# Signal Peptidase I and a Nanobody: A Worked Example in Interface Design

The target is signal peptidase I from Actinomycetes; the sequence shown may be one domain of it.

Target sequence: MDDNVYVGNAGKDAAVDRGWLLGHFKPDGDPRHSDDLEIKWGVHPRGDRRAQWVRGEERTALQVLVSGRFRVEFPGRSVVLEEQGDYVVWGRGVDHSWVAEEESVVLTVRWPSVPGYAVPQEPAGE

Starting nanobody, numbered sequentially from its first residue: DVQLQESGGGLVQAGGSLRLSCAASGSNFSNLSVGWWRQAPGKEREFVARISHDDYLNLADSVKGRFTISIDSAENTLALQMNRLKPEDTAVYYCFAAAGRGYWGQGTQVTVSS

In silico complex, binder last:
């Protein structure tokens, strides 16, 4: 039996793994399991934001606007994704943040997908 | 479909504490991107706190060190512990969950008197 094909719907499937559709956290043997990349279906209400900048991130990321208006911020510039299919890619080490200027859906791809990785949360500037 | 119901709001003096709770039906909070938002009179709804991938916590700068967000897996509830409350924290507080689409609770009023 070589049924190594998965067919799904991102909106339905995003109700598991906090919106992540593909990556190291999927079961072994599932076509969605990968150490090479991870994919997220991100649903953002208007005004949603990354409260703190991501710093020291060694993964490369791609964000594609599915719907809405989504601003990605970098040191010294910002990029607004405002039409379906607008996208941005940033490489290793690029500090960034984001704001959903309207209710938005964003597909995020990051690589690699590393087990156990988490960005440490630091206390607010105390 | 996911249904969300907030509770725990009320009137409190500045410096006091409140604990908000959000109960969910239709899914487990441990599977969802979840958070708290608030809307003050005359202002747009704003982000307060989120739990995301790998239990990474995001809190708005205005509430860091005062608010704590958590999930009670046994009760399937999302909590917001609010300490050292200020009049500026007065707002309707909303529970939000992303499960392929966004779901909102009806909100609970928090009023902080000076």
């Amino acid at each position: 039996m070589d049924d190594n094909v998965y067919v799904g719907n991102a909106g339905k499937d995003a109700a598991v793994d906090r919106g992540w559709l593909l990556g190291h956290f999927k079961p072994d043997g599932d076509p969605r399991h990968s150490d090479d990349l991870e994919i997220k279906w991100g649903v953002h209400p208007r005004g949603d934001r990354r409260a703190q900048w991501v710093r020291g991130e060694e993964r490369t990321a791609l964000q594609v606007l599915v719907s809405g208006r989504f601003r990605v911020e970098f040191p010294g510039r910002s990029v607004v994704l405002e039409e379906q299919g607008d996208y941005v890619v940033w490489g290793r080490g690029v500090d960034h943040s984001w704001v959903a200027e309207e209710e938005s859906v964003v597909l995020t791809v990051r690589w690699p997908s590393v087990p156990g990785y988490a960005v440490p949360q630091e206390p607010a500037g105390e | 479909d996911v249904q969300l119901q907030e509770s725990g709001g009320g009137l409190v003096q500045a410096g006091g504490s409140l604990r908000l709770s959000c109960a969910a039906s239709g899914s487990n909070f441990s599977n969802l991107s979840v958070g708290w938002w608030r809307q003050a009179p005359g202002k747009e709804r704003e982000f307060v706190a989120r739990i995301s991938h790998d239990d990474y916590l995001n809190l708005a700068d205005s509430v860091k060190g005062r608010f704590t967000i958590s999930i009670d897996s046994a009760e399937n509830t999302l909590a917001l512990q609010m300490n050292r409350l200020k009049p500026e924290d007065t707002a309707v507080y909303y529970c939000f969950a992303a499960a392929g689409r966004g779901y909102w609770g009806q909100g609970t009023q928090v009023t902080v008197s000076s």

The complexes and the binding effects described here all come from computation; none has been measured.

1. The first round makes two changes in CDR2 of the nanobody, H53N and D55Q. In the starting design, His53 hydrogen-bonds to the target's Trp20 and rests against Trp20 and Phe25, while Asp55 forms a salt bridge with the target's Arg18. The double variant is expected to be a far weaker binder, so the starting design remains the working design. The model offers no reliable placement for the variant, so its new contacts cannot be read. One likely factor is that glutamine, being neutral, cannot replace aspartate's charge opposite Arg18.

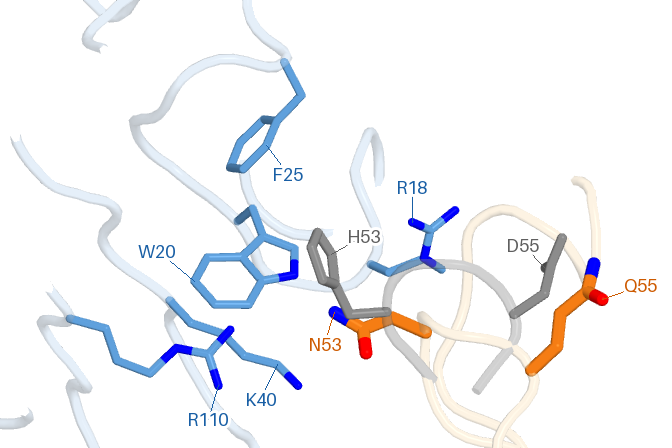
Close-up of H53N and D55Q with the target's Arg18, Trp20, Phe25, Lys40 and Arg110; the old side chains are gray, the new ones orange and the target's residues blue. Here and below, any dashes link polar atoms that lie close in one sampled model; the text goes by what most predictions agree on, which may be fewer bonds.

2. Three loops change together in this round: F29W in CDR1, L57F in CDR2 and G100D in CDR3. Phe29 lies at the edge of the target's Arg18 and Leu57 at the edge of its Gln121, both with little contact; Gly100 makes a backbone hydrogen bond to Trp41. The trio is predicted to be damaging, and the working design stays as it was. Asp100 now pairs backbone to backbone with the target's Gly11 and rests against it, Trp29 still only grazes Arg18, and Phe57 has no lasting contact. Elsewhere, His53 loses its hydrogen bond to Trp20 and Lys64 its contact with Gln52, which may account for the decline.

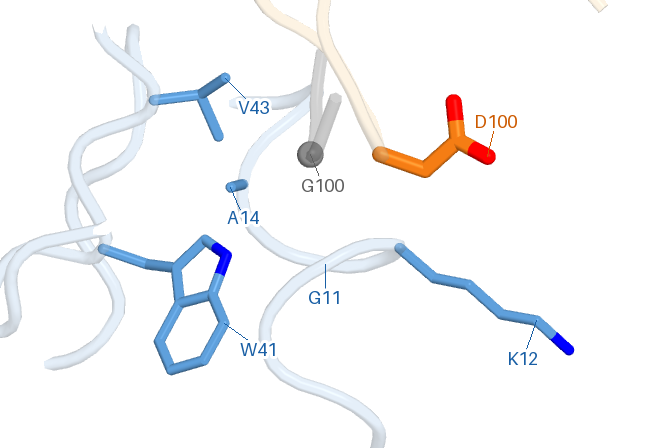
Close-up of G100D with the target's Gly11, Lys12, Ala14, Trp41 and Val43.

3. Here the changes are N58M in CDR2, with F96T and G100Y in CDR3. Asn58 hydrogen-bonds to the target's Arg50 and to the backbone of Ala51, Phe96 sits against Pro45, and Gly100 keeps its backbone bond to Trp41. This variant is expected to be a much weaker binder than the working design, which is kept. Its pose is too uncertain to show what the new residues touch. A plausible contribution is that methionine's nonpolar side chain cannot take over the hydrogen bonds of Asn58, though the three changes are not separated.

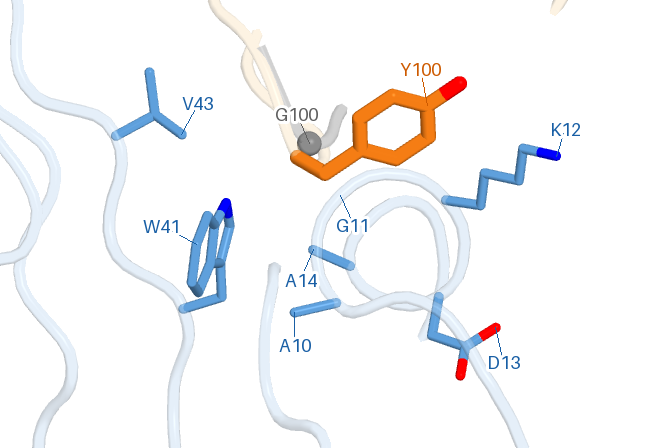
Close-up of G100Y, with the variant laid onto the earlier design's pose, beside the target's Ala10, Gly11, Lys12, Asp13, Ala14, Trp41 and Val43.

4. One change falls in each CDR: S33D, H53N and G100A. Ser33 hydrogen-bonds to the backbone of the target's Arg18, His53 contacts Trp20 and Phe25, and Gly100 bonds to Trp41 through its backbone. Together they are predicted to be advantageous, and all three are carried forward in a new working design. Asp33 forms a salt bridge with the target's Lys40. Asn53 hydrogen-bonds to Arg18 and touches Arg18, Trp20 and Val119, and Ala100 pairs backbone to backbone with Gly11. The unchanged Asp54 also gains a salt bridge with Arg110, although Phe47 loses Arg49 and the binder's Arg50 loses Trp98. The added charge pairing probably helps, but no single change can claim the gain.

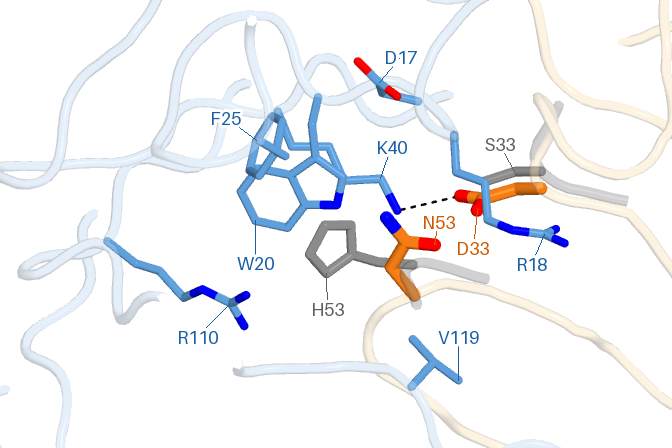
Close-up of H53N and S33D with the target's Asp17, Arg18, Trp20, Phe25, Lys40, Arg110 and Val119.

5. This round combines L32Q and D33E in CDR1 with D55Q in CDR2. Leu32 rests on the target's Ala15 and makes a backbone hydrogen bond to Arg18; Asp33 is paired with Lys40; Asp55 now forms its salt bridge with the target's Arg50. The combination is predicted to be severely damaging, and nothing is carried forward. No trustworthy pose emerges, so the fate of each contact is unknown. Losing the negative charge at position 55 is a reasonable suspect, since glutamine cannot form a salt bridge with an arginine.

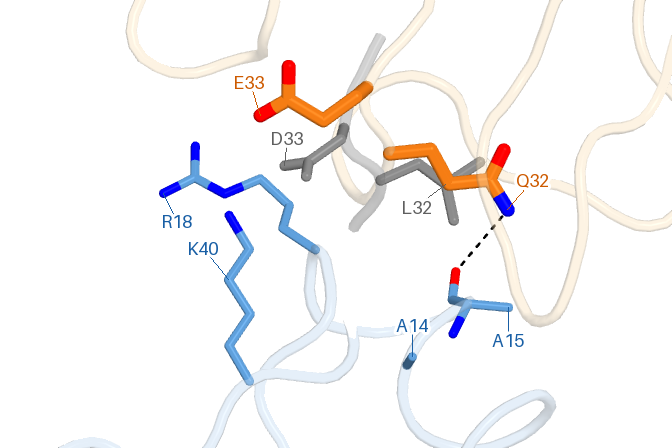
Close-up of L32Q and D33E with the target's Ala14, Ala15, Arg18 and Lys40.

6. Two conservative-looking changes come next, L32M in CDR1 and R50K in CDR2. Leu32 contacts Ala15 and Arg18 as before, while the binder's Arg50 forms a salt bridge with the target's Asp48 and hydrogen-bonds to the backbone of Arg49. The pair is expected to be a weaker binder, and the working design is retained. Lys50 preserves both of those contacts, but Met32 keeps only the backbone bond to Arg18. Asp54 gains a salt bridge with Lys40 and Asp55 a bond to the backbone of Ala51; Trp37 loses Gly47, Asn53 its bond to Arg18, and Asn58 its bond to the backbone of Ala51. These scattered losses may outweigh the gains.

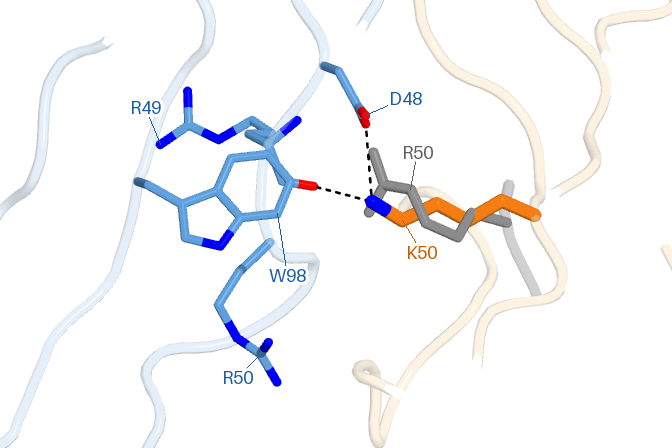
Close-up of R50K with the target's Asp48, Arg49, Arg50 and Trp98.

7. Position 32 changes again, to glutamate, in a round that pairs L32E with D55Q. Leu32 still sits against the target's Ala15 with its backbone bonded to Arg18, and Asp55 is still paired with the target's Arg50. The double change is predicted to be highly damaging and is dropped. Once more the modelled pose is unreliable, leaving no new contacts to compare. Losing the charge at position 55 may again contribute, but the effect of Glu32 cannot be separated from it.

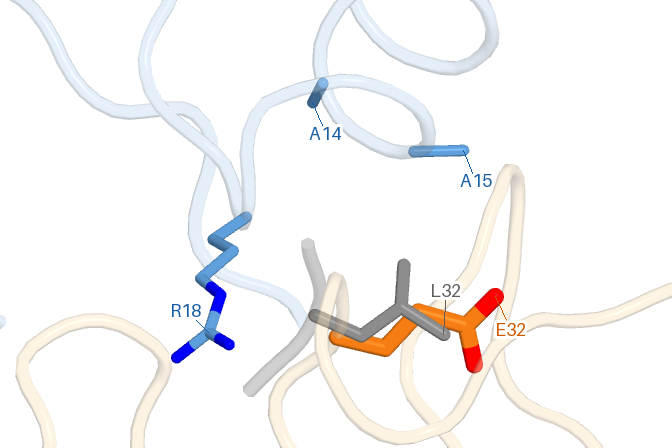
Close-up of L32E with the target's Ala14, Ala15 and Arg18.

8. The changes are S52D in CDR2 and R101H in CDR3. Both old residues sit at the margin of the interface, Ser52 near the target's Arg18 and Arg101 near Val43. This pair is predicted to be tolerated, with binding about the same, so the working design stays unchanged. Asp52 gains a salt bridge with the target's Arg50, and His101 remains marginal. Phe47 regains Arg49 and Asn53 bonds to Lys40, but Asn53 gives up Arg18 and the binder's Arg50 loses its bond to the backbone of Arg49 while touching Asp48. Gains and losses may simply cancel.

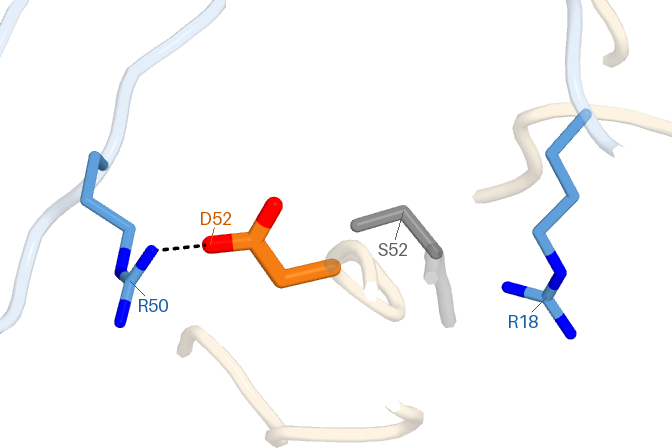
Close-up of S52D with the target's Arg18 and Arg50.

9. One change is made in each CDR: F29D, I51E and F96W. Phe29 and Ile51 both lie near the target's Arg18 with slight contact, and Phe96 rests on Pro45. The triple variant is expected to be a far weaker binder, and the working design is kept. Its placement is too uncertain to interpret. Two of the changes put a charge where a nonpolar side chain had been, which may be costly; whether Trp96 does any harm of its own remains open.

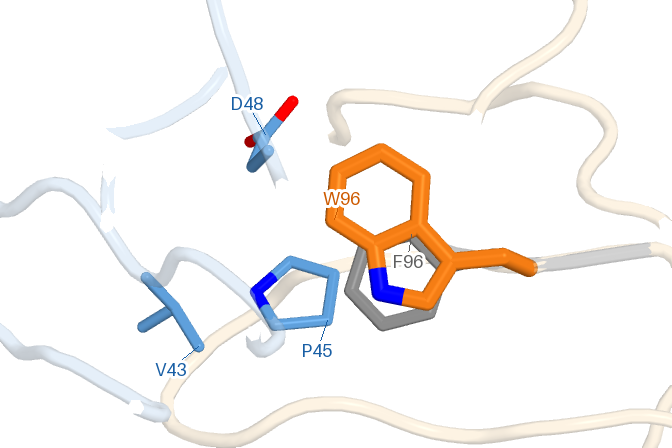
Close-up of F96W, with the variant laid onto the earlier design's pose, beside the target's Val43, Pro45 and Asp48.

10. Neighboring residues in CDR2 change here, D55W and Y56M. Asp55 forms a salt bridge with the target's Arg50, while Tyr56 comes only lightly near Pro120. The pair is predicted to be damaging and is not carried forward. Trp55 finds new packing against Arg18 and Val119, Phe47 touches Ala51, and Asn58 bonds to the target's Arg50. Met56, however, makes no lasting contact, and Asn53 loses both Arg18 and Trp20. Tryptophan has no charge to pair with Arg50, so its added surface may not repay the lost salt bridge.

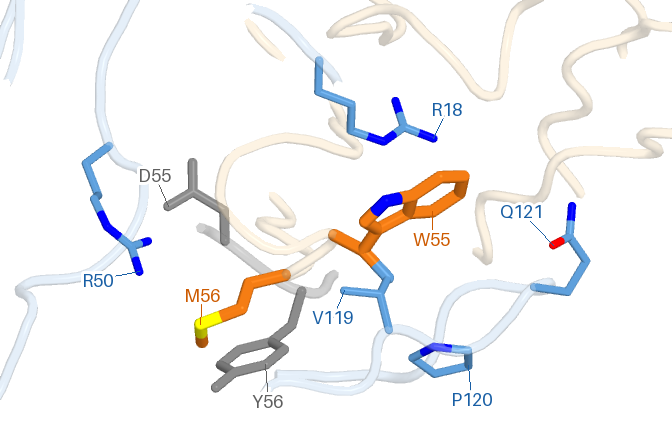
Close-up of D55W and Y56M, with the old binder laid onto the new pose, beside the target's Arg18, Arg50, Val119, Pro120 and Gln121.

11. Both changes lie in CDR1: N31K and D33S. Asn31 sits against the target's Val16 and pairs backbone to backbone with Arg18; Asp33 holds its salt bridge with Lys40. Together they are expected to make a far weaker binder, so the working design remains. Lys31 keeps the backbone pairing but loses Val16. Ser33 returns to a hydrogen bond with the backbone of Arg18, and Asn53 gains a backbone bond to Trp20. Serine carries no charge to match Lys40, a likely part of the loss.

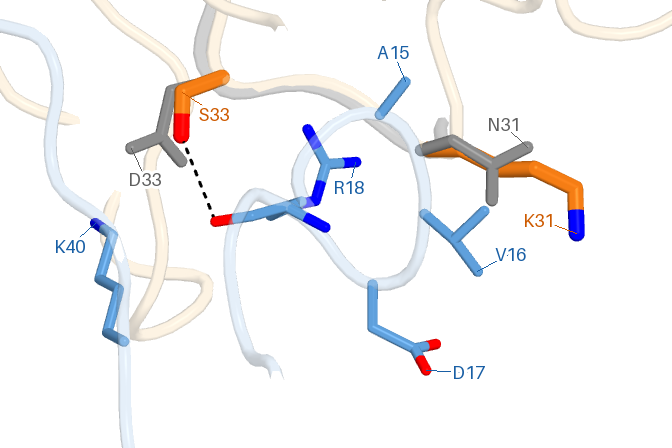
Close-up of N31K and D33S with the target's Ala15, Val16, Asp17, Arg18 and Lys40.

12. This round introduces L32I in CDR1 and N53I in CDR2. Leu32 contacts Ala15 and Arg18, and Asn53 hydrogen-bonds to Arg18 while touching Arg18, Trp20 and Val119. The double change is predicted to be strongly damaging and is set aside. Ile32 reproduces the contacts of Leu32, and Ile53 keeps the packing of Asn53 but not its hydrogen bond, which a nonpolar side chain cannot make. Phe29 gains a backbone bond to Arg18 and Ser70 touches Pro123, yet Trp37 loses Gly47, Ala99 loses Ala15, and Ala100 loses its backbone pairing with Gly11. The lost polar contact at position 53 may matter.

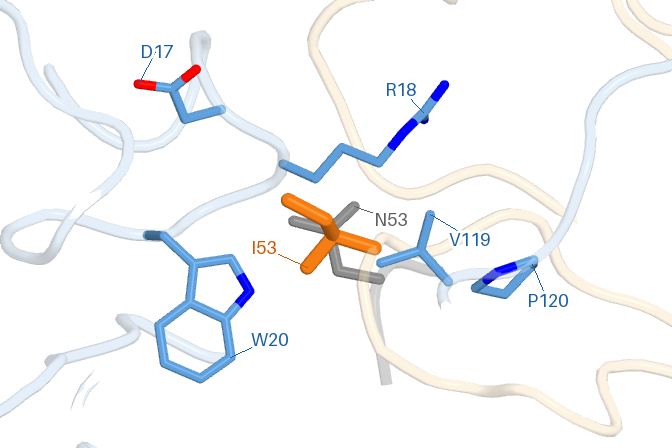
Close-up of N53I with the target's Asp17, Arg18, Trp20, Val119 and Pro120.

13. The changes are N31A in CDR1 and D54Q in CDR2. Asn31 touches Val16 and pairs with the backbone of Arg18, while Asp54 forms a salt bridge with the target's Arg110. The variant is expected to be a much weaker binder; the working design is unchanged. Ala31 keeps the backbone pairing but not Val16, and Gln54 only skims Trp20 and Lys40. Phe29 gains a backbone bond to Arg18 and Asp33 contacts that residue, while Asn53 loses Trp20. Neutral glutamine cannot restore the salt bridge to Arg110, which probably contributes.

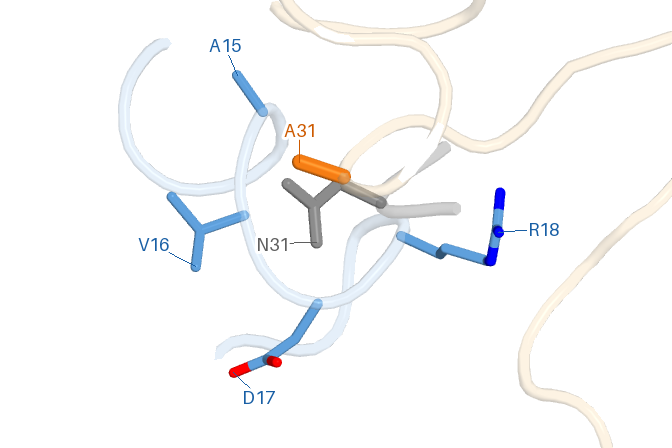
Close-up of N31A with the target's Ala15, Val16, Asp17 and Arg18.

14. N31K returns with a different partner, S52R in CDR2. Asn31 makes its usual contacts with Val16 and Arg18, and Ser52 lies close to Arg18 without much contact. This pair is predicted to be severely damaging, and neither change is kept. The model settles on no dependable pose. Both changes add positive charge near the target's Arg18, so repulsion between like charges is a plausible cause.

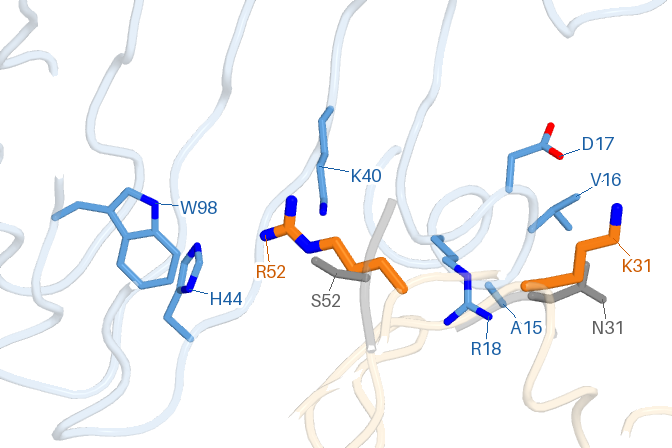
Close-up of N31K and S52R, with the variant laid onto the earlier design's pose, beside the target's Ala15, Val16, Asp17, Arg18, Lys40, His44 and Trp98.

15. The next changes are S30G in CDR1 and N58D in CDR2. Ser30 has only slight contact with the target's Arg18; Asn58 rests on Ala51 and hydrogen-bonds to its backbone. The pair is predicted to be advantageous, and both changes enter the working design. Gly30 stays marginal and Asp58 repeats the contacts of Asn58, while Asn53 loses its bond to Arg18. The contacts therefore do not explain the gain. A negative charge near the target's Arg49 and Arg50 may help, but Gly30 could also contribute.

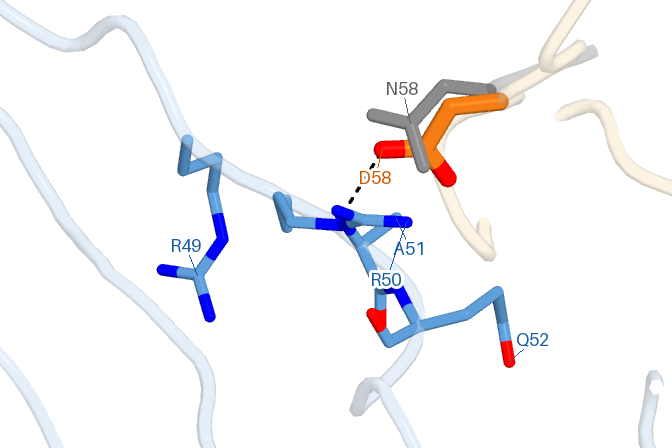
Close-up of N58D with the target's Arg49, Arg50, Ala51 and Gln52.

16. Adjacent CDR1 residues change in this round, G30Y and N31I. Gly30 has slight contact with Arg18, and Asn31 touches Val16 while pairing with the backbone of Arg18. The two changes are expected to produce a far weaker binder, so the working design stands. Tyr30 makes a backbone bond to Arg18, Ile31 keeps the old contacts and adds Ala15, and Asp54 gains a salt bridge with the target's Arg50. On contacts alone this looks like an improvement, so the predicted loss remains unexplained.

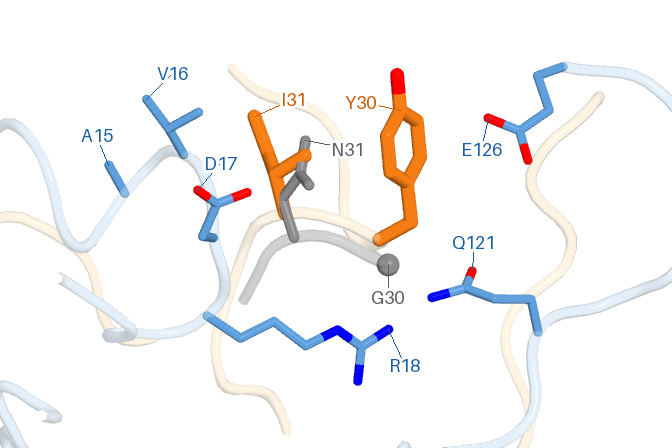
Close-up of N31I and G30Y with the target's Ala15, Val16, Asp17, Arg18, Gln121 and Glu126.

17. Here D54E in CDR2 is combined with R101Q in CDR3. Asp54 forms salt bridges with the target's Arg59 and Arg110, and Arg101 sits lightly near Val43. Together they are predicted to be advantageous, and both are carried into the working design. Glu54 retains both salt bridges despite lying close to the like-charged Glu38, and Gln101 remains marginal. The binder's Arg50 regains Trp98, Tyr56 touches Gln121, and Lys64 forms a salt bridge with Glu122. These added contacts may underlie the gain, though the two changes are not tested apart.

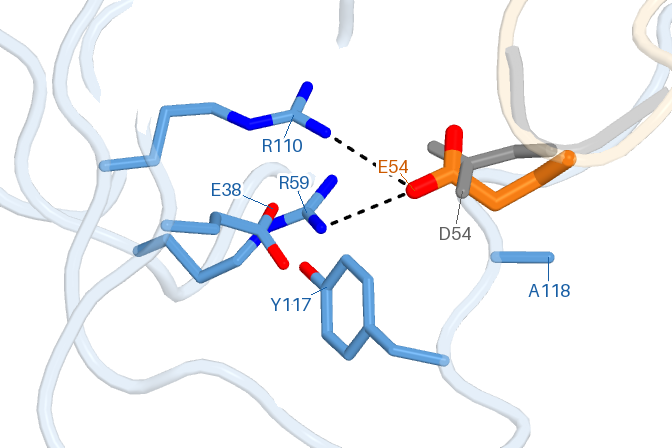
Close-up of D54E with the target's Glu38, Arg59, Arg110, Tyr117 and Ala118.

18. Two CDR2 positions change, I51R and D58P. Ile51 makes a backbone hydrogen bond to Arg18, while Asp58 rests on the target's Arg50 and Ala51 and bonds to the backbone of Ala51 and Gln52. The variant is expected to be a far weaker binder and is not adopted. The whole pose shifts: Arg51 lies near the like-charged Arg18 and against Glu122, while Pro58 has no lasting contact. Ala98 gains Val43, but Leu32 loses its backbone bond to Arg18, the binder's Arg50 loses Trp98, and Asn53 loses Lys40. Proline's nonpolar side chain cannot replace the hydrogen bonds of Asp58, a likely contributor.

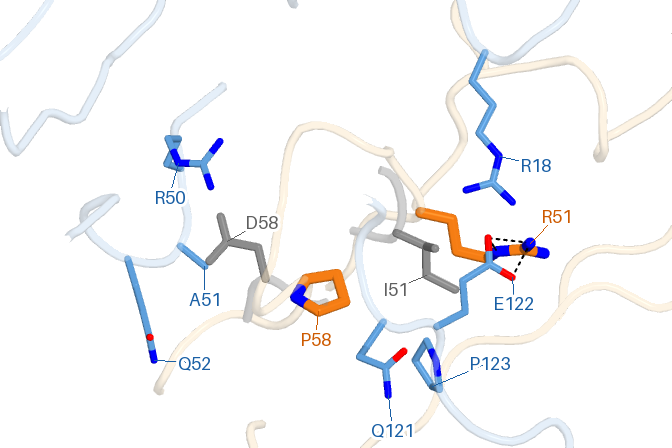
Close-up of D58P and I51R with the target's Arg18, Arg50, Ala51, Gln52, Gln121, Glu122 and Pro123.

19. This round pairs S27F in CDR1 with E54M in CDR2. Ser27 has slight contact with Ala15; Glu54 holds salt bridges with Arg59 and Arg110 while sitting near Glu38. The pair is predicted to be damaging, leaving the working design in place. Phe27 makes no lasting contact. Met54 packs against Trp20, Phe25 and Tyr117 but gives up both salt bridges, and Asp58 loses the target's Arg50 while Lys64 loses Glu122. The new nonpolar contacts probably do not make up for the lost charge pairing.

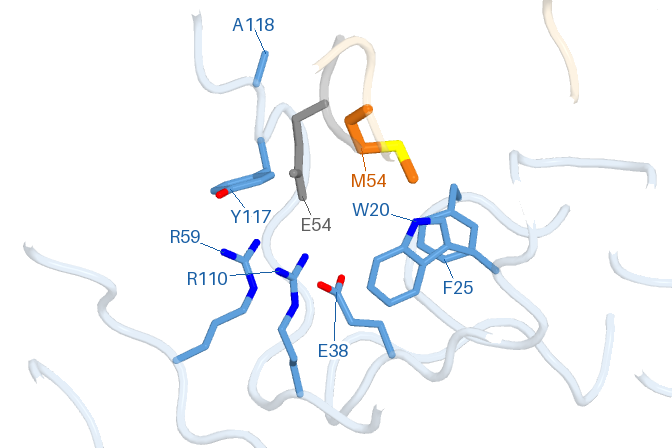
Close-up of E54M with the target's Trp20, Phe25, Glu38, Arg59, Arg110, Tyr117 and Ala118.

The best design overall is the one set in round 17. It carries S30G, S33D, H53N, D54E, N58D, G100A and R101Q, and is expected to be a far stronger binder than the starting nanobody.

Final sequence: DVQLQESGGGLVQAGGSLRLSCAASGSNFGNLDVGWWRQAPGKEREFVARISNEDYLDLADSVKGRFTISIDSAENTLALQMNRLKPEDTAVYYCFAAAAQGYWGQGTQVTVSS

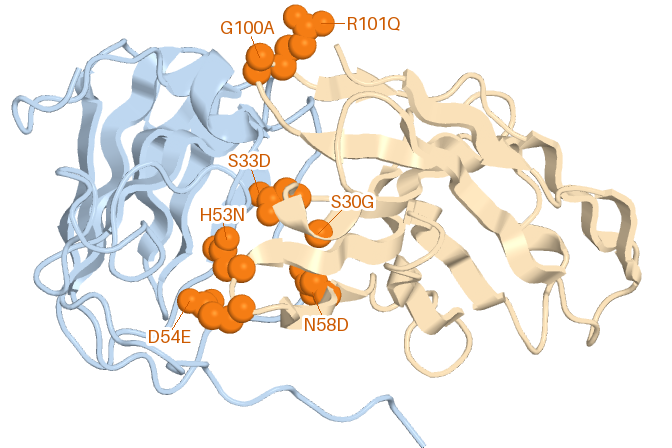
The whole final complex, with the target pale blue, the binder pale orange and the side chains that differ from the start shown as orange spheres.

The predictions favor a binder that places negative charge opposite this target's basic residues. Asp33 faces Lys40, Glu54 faces Arg59 and Arg110, and Asp55 faces Arg18 or Arg50. Every variant that neutralizes one of these positions is predicted to be weaker, though always alongside another change. Charge alone is not enough: D33E also falls in a losing combination.

Position 58 favors a polar side chain that can reach the backbone of Ala51, with aspartate in the best design; methionine and proline both appear in much weaker variants. Asn53 suits the polar and aromatic surroundings of Trp20 and Lys40, and isoleucine there is a poor prospect. At position 100, small alanine belongs to a favorable set, while aspartate and tyrosine do not.

In CDR1, the predictions favor keeping Asn31 and Leu32, since every combination that alters either is weaker, even when many contacts survive. Phe96 against Pro45, and the binder's Arg50 against Asp48, are also best left alone on present evidence. Position 101 tolerates histidine and accepts glutamine. Above all, avoid adding positive charge near Arg18, and do not trade salt bridges for nonpolar packing. Because the changes were made in groups, these remain working preferences, not proven rules.